# Fitting a helical minibinder to GDP-mannose pyrophosphatase

A binder at this site has to deal with two kinds of chemistry. The target, a GDP-mannose pyrophosphatase from an unclassified Planctomycetota bacterium, presents aromatic and aliphatic side chains alongside glutamates, arginines and exposed backbone. Covering the nonpolar surface is generally favorable, but any polar group buried along the way loses its water and needs a new partner.

Target sequence: MAPKDGSFRVVASREVFRGRVFRVVNKDLSLSNGRRATWNVIEHPGACSIVARFEDGDVLLLRQLRPATGETLWEIPAGTLEKGESPLDTAKREIVEETGYRARRWKKLREFYTVPGFCNEYMHVFLATDLSPATAERDADEVIRAVRVPFARALRMIDRGEIRDAKTIVGLLALRE

Starting binder, 63 residues forming two helices: DERRSEERSLRNLLAFAKAMLQAYEQELANAGGNERKRKFAREVIEDLKSLIKKIEEWLEEFS

Predicted starting complex, target first:
């Protein structure tokens, strides 16, 4: 029952899978009630997402097909950290690739675990402002799917249940005054 | 106990890995000509397929 000071202890930990991107660690736990448990946890390199906001207050949203939900969702741009990248490096790369804009000002908004029941993926949410078109390093046939949405409308979309993606809700609400 | 806990954890992990696999297959389809995104998505897909197969093998020990 004790929160984090005695509710469980990791008594053994071993890598049971290693891929190019992530690994899985098997953890044997000793619980506060004397019971034992074994959990397998995905270790993830981390992720970033970006609230990109124009001077007039519009934000950039993407339409993202998510097969697991059977839906296309409204989401802010996001991506996984790659080798040698800080979260900010990743955010600067992802905004250009996904929206065709670059930003001159950056601020951290929030950080959180996305799916701590399975995975230690840690999300870094940034605010990007002072946007301008970028000369992206992508093929000419790539279609940019970013849509400018007035910020007040985006907030109403959350209230109406039209935005149901967690990182997008967190980022937009963090910007609300 | 530990055996039930491990089986439950593996079944939850399998479901999650399958959902992640679908997500990254979509990322690969959406990457277009962006080779960096395509390469990353392929690597994740390979990892997930390998992991799923391994989890399924492990789960045979509990049936």
């Amino acid at each position: 029952m004790a929160p984090k000071d005695g509710s469980f202890r990791v008594v053994a930990s071993r890598e049971v899978f290693r891929g190019r991107v992530f690994r899985v660690v098997n953890k044997d736990l000793s619980l506060s009630n004397g019971r034992r448990a074994t959990w397998n946890v995905i270790e993830h390199p981390g992720a970033c997402s970006i609230v990109a906001r124009f001077e007039d207050g519009d934000v950039l949203l993407l339409r993202q097909l998510r097969p697991a939900t059977g839906e296309t969702l409204w989401e802010i741009p996001a991506g996984t950290l790659e080798k040698g990248e800080s979260p900010l490096d990743t955010a600067k790369r992802e905004i250009v690739e996904e929206t065709g804009y670059r930003a001159r000002r950056w601020k951290k908004l929030r950080e959180f675990y996305t799916v701590p029941g399975f995975c230690n993926e840690y999300m870094h949410v940034f605010l990007a402002t002072d946007l301008s078109p970028a000369t992206a390093e992508r093929d000419a046939d790539e279609v940019i799917r970013a849509v400018r949405v007035p910020f007040a409308r985006a907030l109403r979309m959350i209230d109406r249940g039209e935005i149901r993606d967690a990182k997008t809700i967190v980022g937009l609400l963090a910007l609300r005054e | 106990d530990e055996r039930r806990s491990e089986e439950r954890s593996l079944r939850n992990l399998l479901a999650f890995a399958k959902a992640m696999l679908q997500a990254y297959e979509q990322e690969l389809a959406n990457a277009g000509g962006n080779e960096r995104k395509r390469k990353f998505a392929r690597e994740v897909i390979e990892d997930l397929k390998s992991l799923i197969k391994k989890i399924e093998e492990w789960l045979e020990e509990f049936s």

All structures and effects described here come from a computational model, so they are plausible predictions that no experiment has checked. Each candidate is made from, and compared with, the best design so far, and its mutations are kept only if it improves on that design. Mutated residues always belong to the binder.

## 1. Asp47→Tyr

Asp47, on helix 2, lies against a target loop and hydrogen bonds to the backbone of its Arg20, Val21 and Phe22. With tyrosine, predicted affinity decreases sharply, and the model finds no reliable binding mode. A compact carboxylate suits a run of backbone NH groups, and a bulky phenol probably cannot reproduce that fit.

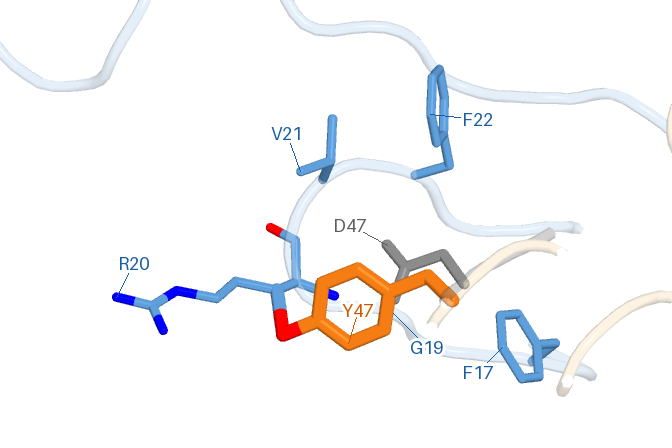
Asp47→Tyr beside target Phe17 and Gly19 to Phe22, with the old side chain gray, the new one orange and target residues blue. These views use one predicted model apiece and draw its polar contacts as dashes; the text follows the consensus of the predictions, so the two can differ.

## 2. Glu2→Asp

Glu2, at the start of helix 1, rests against target Arg36. Predicted affinity is essentially unchanged. Aspartate keeps both the charge and the contact, so the extra length seems unnecessary.

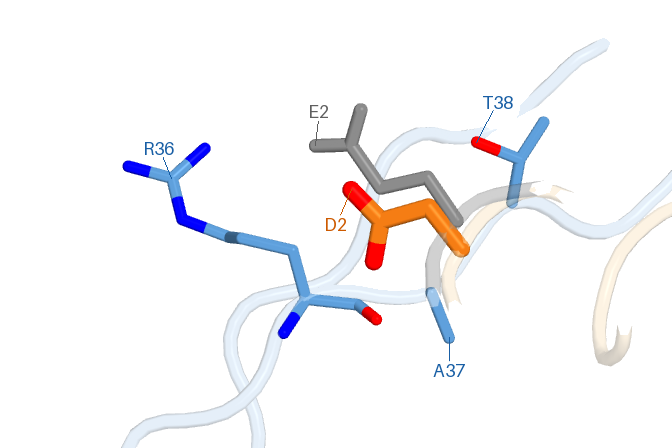
Glu2→Asp with target Arg36, Ala37 and Thr38.

## 3. Gly33→Asn

Gly33, in the loop between the helices, only grazes target Asp139 and Asp141. The mutation is expected to leave affinity about the same. Asparagine just brushes Asp141, probably too lightly to matter.

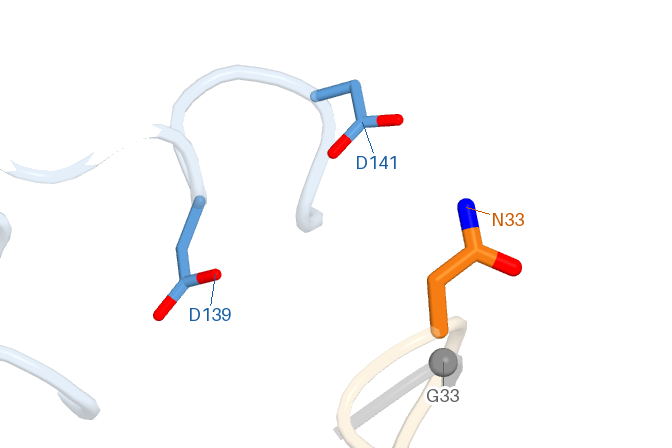
Gly33→Asn near target Asp139 and Asp141.

## 4. Ala31→Asn

Ala31, at the end of helix 1, makes marginal contact with target Glu142. Predicted affinity holds steady. Asparagine skims target Arg145 instead, exchanging one peripheral contact for another.

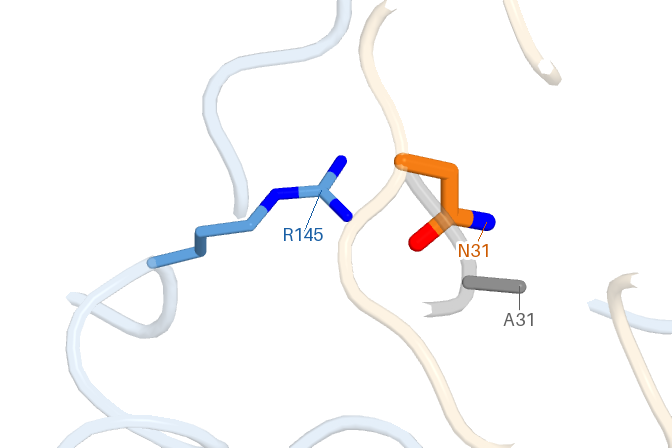
Ala31→Asn near target Arg145.

## 5. Phe16→Ala

Phe16, midway along helix 1, sits against target Ile42, Val115, Phe118 and Cys119. Predicted affinity increases, and Ala16 is carried forward.

Alanine retains only the Phe118 contact, but binder Leu13, Met20 and Gln22 gain contacts with target Asn40, Ile42 and Ala68, respectively. The ring may have been keeping the rest of the helix from settling. A residue can touch many neighbors and still be too large for its position.

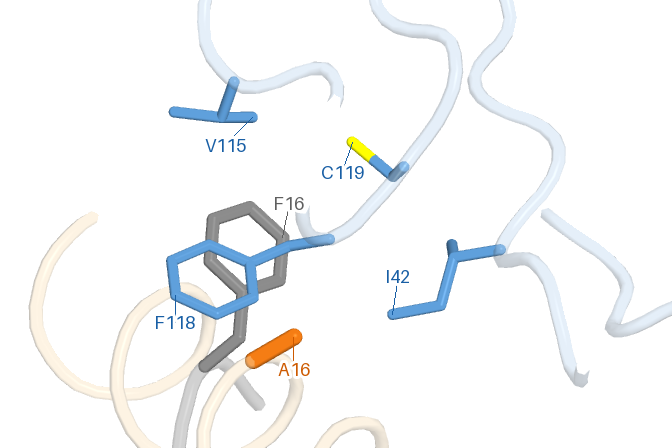
Phe16→Ala with target Ile42, Val115, Phe118 and Cys119.

## 6. Gln22→Thr + Asn30→His

On helix 1, Gln22 leans on target Ala68 and Asn30 hydrogen bonds to target Gln64. The pair is expected to reduce affinity and is dropped.

Neither replacement keeps a lasting contact. Binder Asp47 gains a backbone hydrogen bond, but other interactions disappear, including the bond from binder Tyr24 to target His44. The original amides probably help position the helix, though either mutation could be responsible.

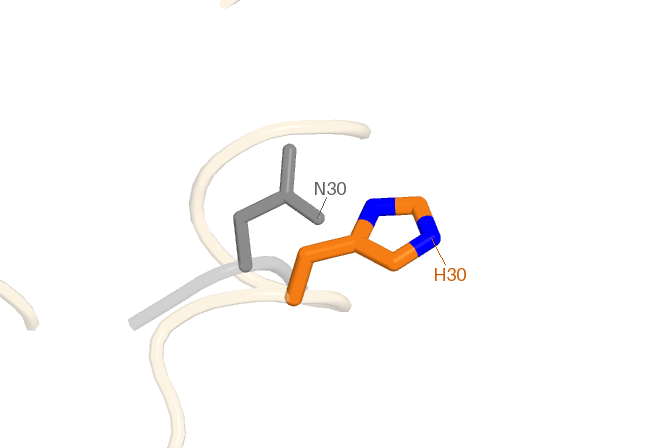
Asn30→His, with the old binder laid onto the new pose and no target residue close enough to draw.

## 7. Ser5→Tyr + Leu51→Tyr

Ser5, on helix 1, hydrogen bonds to the backbone of target Thr38, while Leu51, on helix 2, nestles among target Phe17, Phe22 and Val24. Predicted affinity falls steeply, leaving no dependable complex to inspect. Tyrosine at 51 may crowd the hydrophobic cluster or bury its hydroxyl, but the change at 5 could also contribute.

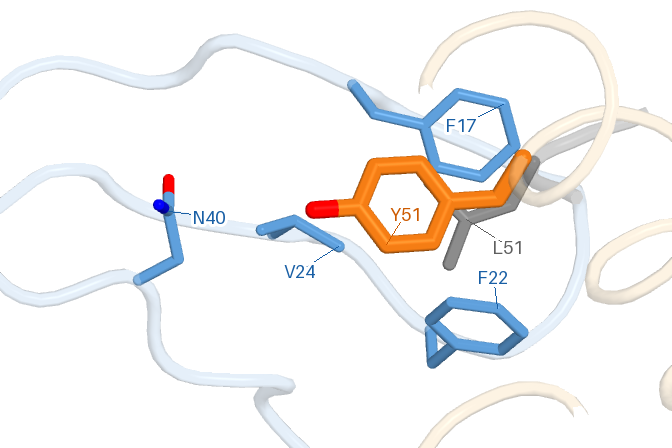
Leu51→Tyr with target Phe17, Phe22, Val24 and Asn40.

## 8. Glu27→Tyr

Glu27, on helix 1, forms a salt bridge with target Arg66. This mutation is expected to reduce affinity greatly, and the binder can no longer be placed with confidence. Losing the charge, adding a large ring, or both could explain the result.

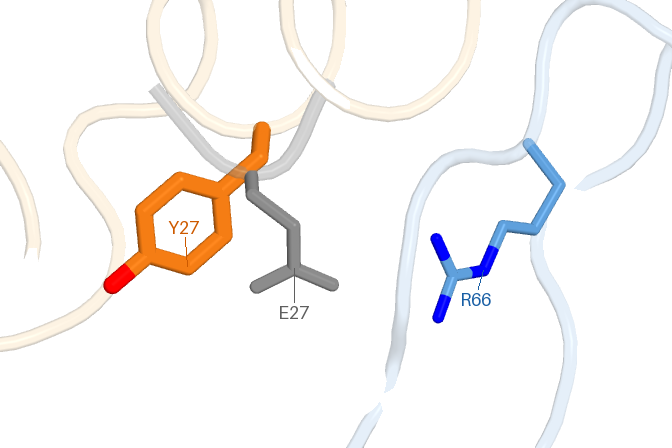
Glu27→Tyr near target Arg66, with the variant laid onto the earlier design's pose.

## 9. Ser5→Gln + Val44→Phe

Ser5 bonds to the backbone of target Thr38, and Val44, on helix 2, touches target Val21. Together the mutations raise predicted affinity, and both are kept.

Gln5 preserves the backbone bond and adds packing against target Ala37 and Thr38. Phe44 reaches target Val21, Phe22 and Pro45, although binder Asp47 loses a salt bridge to target Arg20. The ring plausibly fills nonpolar space that valine leaves open, but its share of the gain cannot be separated from glutamine's.

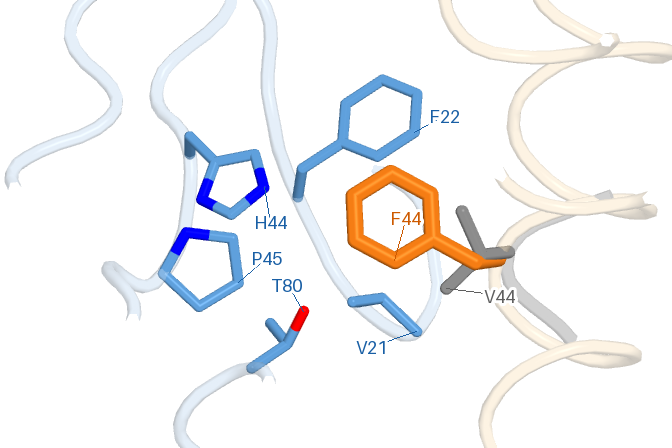
Val44→Phe with target Val21, Phe22, His44, Pro45 and Thr80.

## 10. Lys37→Asn + Leu51→Ile

Lys37, early in helix 2, pairs with target Glu94 and Glu98, and Leu51 contacts target Phe17, Phe22, Val24 and Ile42. The result is a large decrease in predicted affinity, with no trustworthy bound structure. Asparagine may be too short to reach the glutamates, or β-branched isoleucine may fit the cluster poorly.

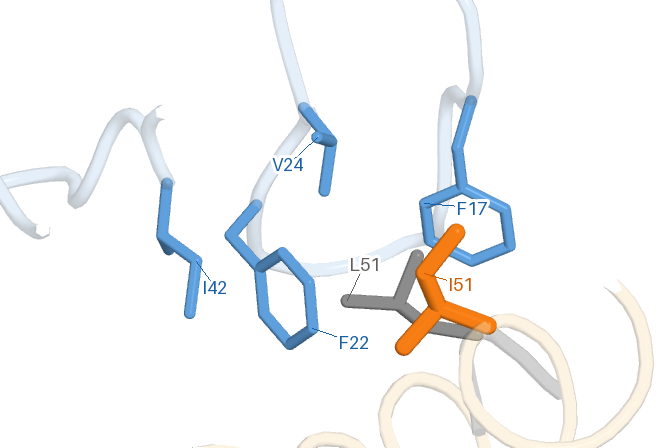
Leu51→Ile with target Phe17, Phe22, Val24 and Ile42.

## 11. Asp1→Asn

Asp1, at the binder's N terminus, has no persistent contact with the target. Predicted affinity hardly moves. Asparagine finds no partner either, so this charge appears dispensable.

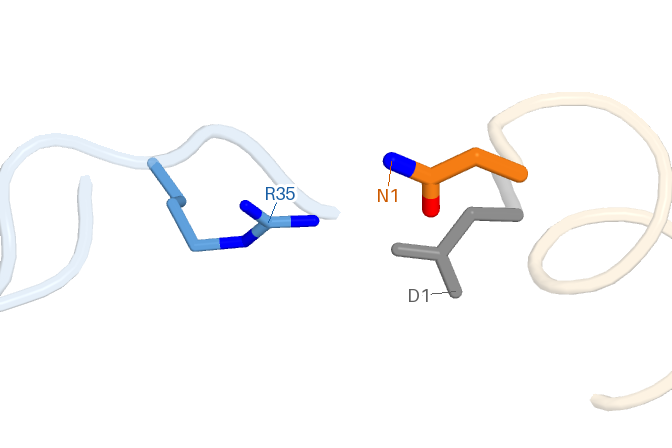
Asp1→Asn with target Arg35.

## 12. Gln26→Ser

Gln26, on helix 1, lies against target Pro67. Serine is expected to enhance affinity and joins the best design so far. It hydrogen bonds to target Arg66 and to the backbone of target Leu65. Where a helix passes close to a strand, a short polar side chain can probably make bonds that a longer one would overshoot.

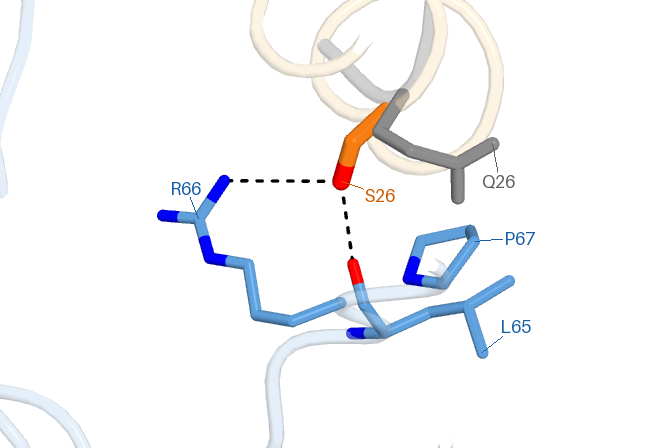
Gln26→Ser beside target Leu65, Arg66 and Pro67.

## 13. Ala15→Glu

Ala15, on helix 1, does not consistently touch the target. No appreciable change in affinity is predicted. Glutamate also stays unengaged, presumably with its charge in water.

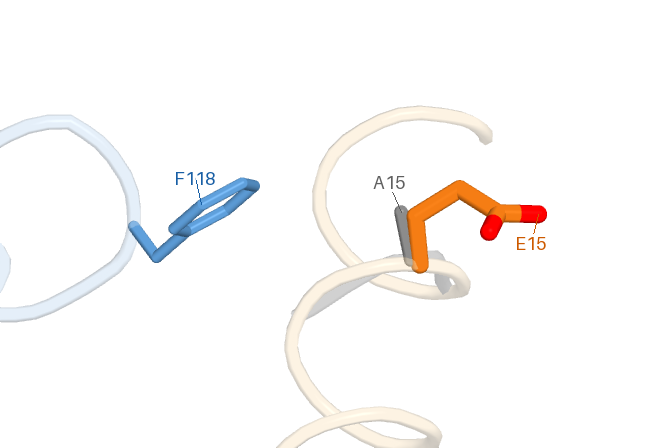
Ala15→Glu with target Phe118.

## 14. Ala23→Lys + Phe40→Leu

Ala23, on helix 1, scarcely reaches target Arg66, while Phe40, on helix 2, covers target Val21, Thr80 and Glu82. Predicted affinity increases, so both mutations stay.

Lys23 forms a salt bridge with target Glu121, and Leu40 keeps the Thr80 and Glu82 contacts. The surroundings adjust too: binder Met20 now meets target Phe118, while binder Tyr24 and Ser26 lose hydrogen bonds to target Thr80 and Leu65. The new charge pair, an easier fit for leucine on a fairly polar patch, or both may account for the gain.

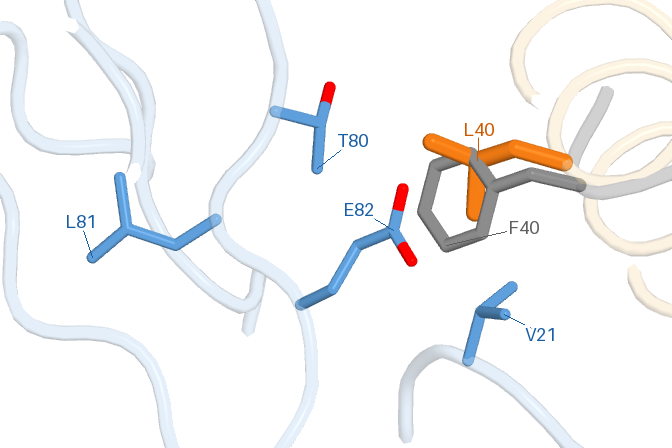
Phe40→Leu with target Val21, Thr80, Leu81 and Glu82.

## 15. Glu43→Gln + Glu46→Asp

On helix 2, Glu43 rests on target Arg20 and Val21, and Glu46 forms a salt bridge with that arginine. Affinity is predicted to remain about level. Gln43 keeps the packing, while the shorter Asp46 loses the bridge. That ion pair may be worth little, as is common when water competes for both charges.

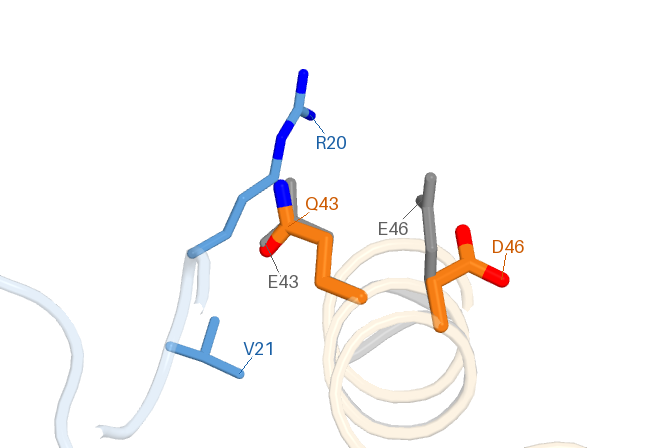
Glu43→Gln + Glu46→Asp beside target Arg20 and Val21.

## 16. Glu35→Lys + Leu48→Phe + Ser50→Glu

All three lie on helix 2: Glu35 has no regular partner, Leu48 touches target Phe22, and Ser50 touches target Phe17. The combination is expected to enhance affinity and becomes the best design so far.

Phe48 spans target Phe22 and Ile42, Glu50 keeps Phe17 and adds a salt bridge to target Arg20, and Lys35 remains free. Binder Ser26 regains its bond to target Leu65, while binder Gln5 and Ser9 lose contacts around target Thr38. Broader hydrophobic coverage and the added charge pair are plausible causes, though neither is tested alone.

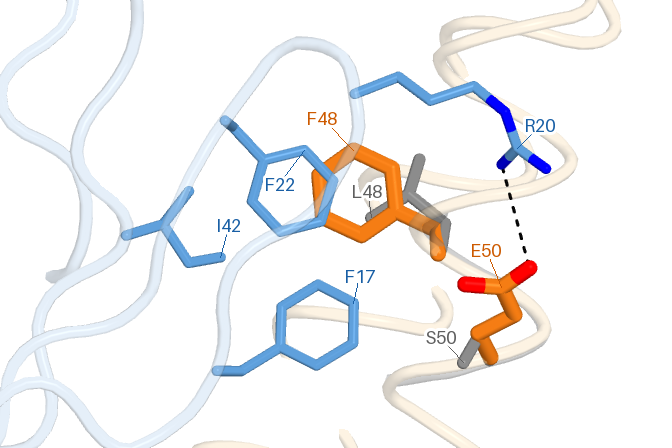
Leu48→Phe + Ser50→Glu with target Phe17, Arg20, Phe22 and Ile42.

## 17. Lys37→Gln

Lys37 now bonds to the backbone of target Ala78 as well as pairing with target Glu94 and Glu98. Predicted affinity is about the same, so lysine stays.

Glutamine hydrogen bonds to both glutamates, suggesting that a long polar donor can serve without a positive charge. Charge loss alone is therefore an unlikely explanation for candidate 10.

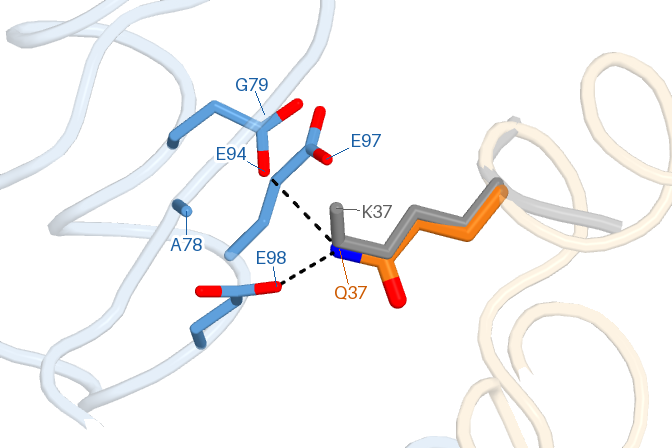
Lys37→Gln with target Ala78, Gly79, Glu94, Glu97 and Glu98.

## 18. Glu27→Asp + Leu51→Met

Glu27 pairs with target Arg66, and Leu51 sits among target Phe17, Phe22 and Val24. Predicted affinity decreases, and neither mutation is kept.

The local contacts do not explain this, since Asp27 retains the salt bridge and Met51 keeps leucine's partners while adding target Ile42. Elsewhere, helix 2 gains some packing, but binder Lys23, Ser26 and Leu40 lose interactions with target Glu121, Leu65 and Glu82, respectively. Accommodating either mutation may shift the binder at its neighbors' expense.

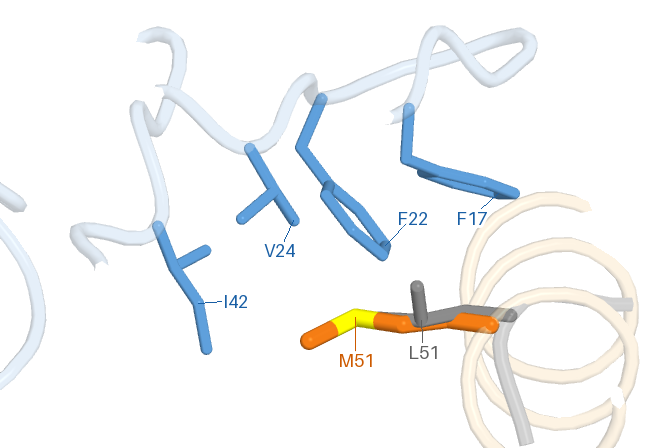
Leu51→Met with target Phe17, Phe22, Val24 and Ile42.

## What this target wants from a binder

The best design overall is candidate 16, with predicted affinity far above the starting binder's and a confidently modelled interface. It carries Ser5→Gln + Phe16→Ala + Ala23→Lys + Gln26→Ser + Glu35→Lys + Phe40→Leu + Val44→Phe + Leu48→Phe + Ser50→Glu.

Final sequence: DERRQEERSLRNLLAAAKAMLQKYESELANAGGNKRKRKLAREFIEDFKELIKKIEEWLEEFS

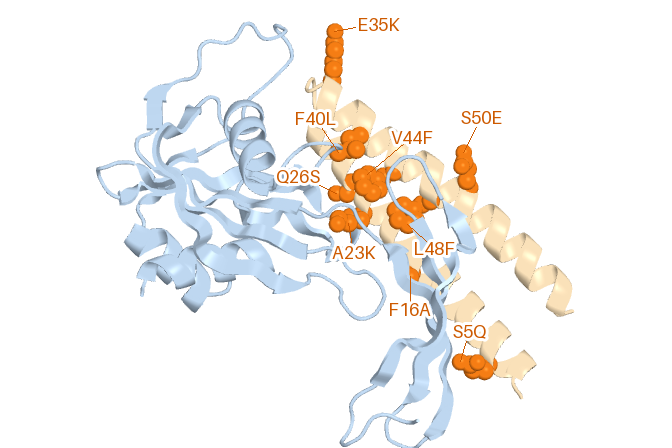
The final complex, with the target pale blue, the binder pale orange and side chains that differ from the start as orange spheres.

On helix 2, the predictions favor a hydrophobic face of Phe44, Phe48 and Leu51 around target Phe22, with Asp47 holding the adjacent loop backbone. Binder Leu40 covers target Thr80, Glu50 pairs with target Arg20, and lysine or glutamine at 37 meets target Glu94 and Glu98.

On helix 1, they favor a small residue at 16 facing target Phe118, a short hydrogen bonding residue at 26 by target Leu65, and glutamate at 27 for target Arg66. Lysine at 23, opposite target Glu121, and asparagine at 30 also fit. The preferences at binder positions 16, 26, 27 and 47 are the best supported, because they rest on single mutations.

The predictions argue against tyrosine at 27 or 47, and for caution at 51, where every replacement, always alongside another mutation, comes with lower predicted affinity. The changes tried at peripheral positions 1, 2, 15, 31 and 33 offer no expected gain.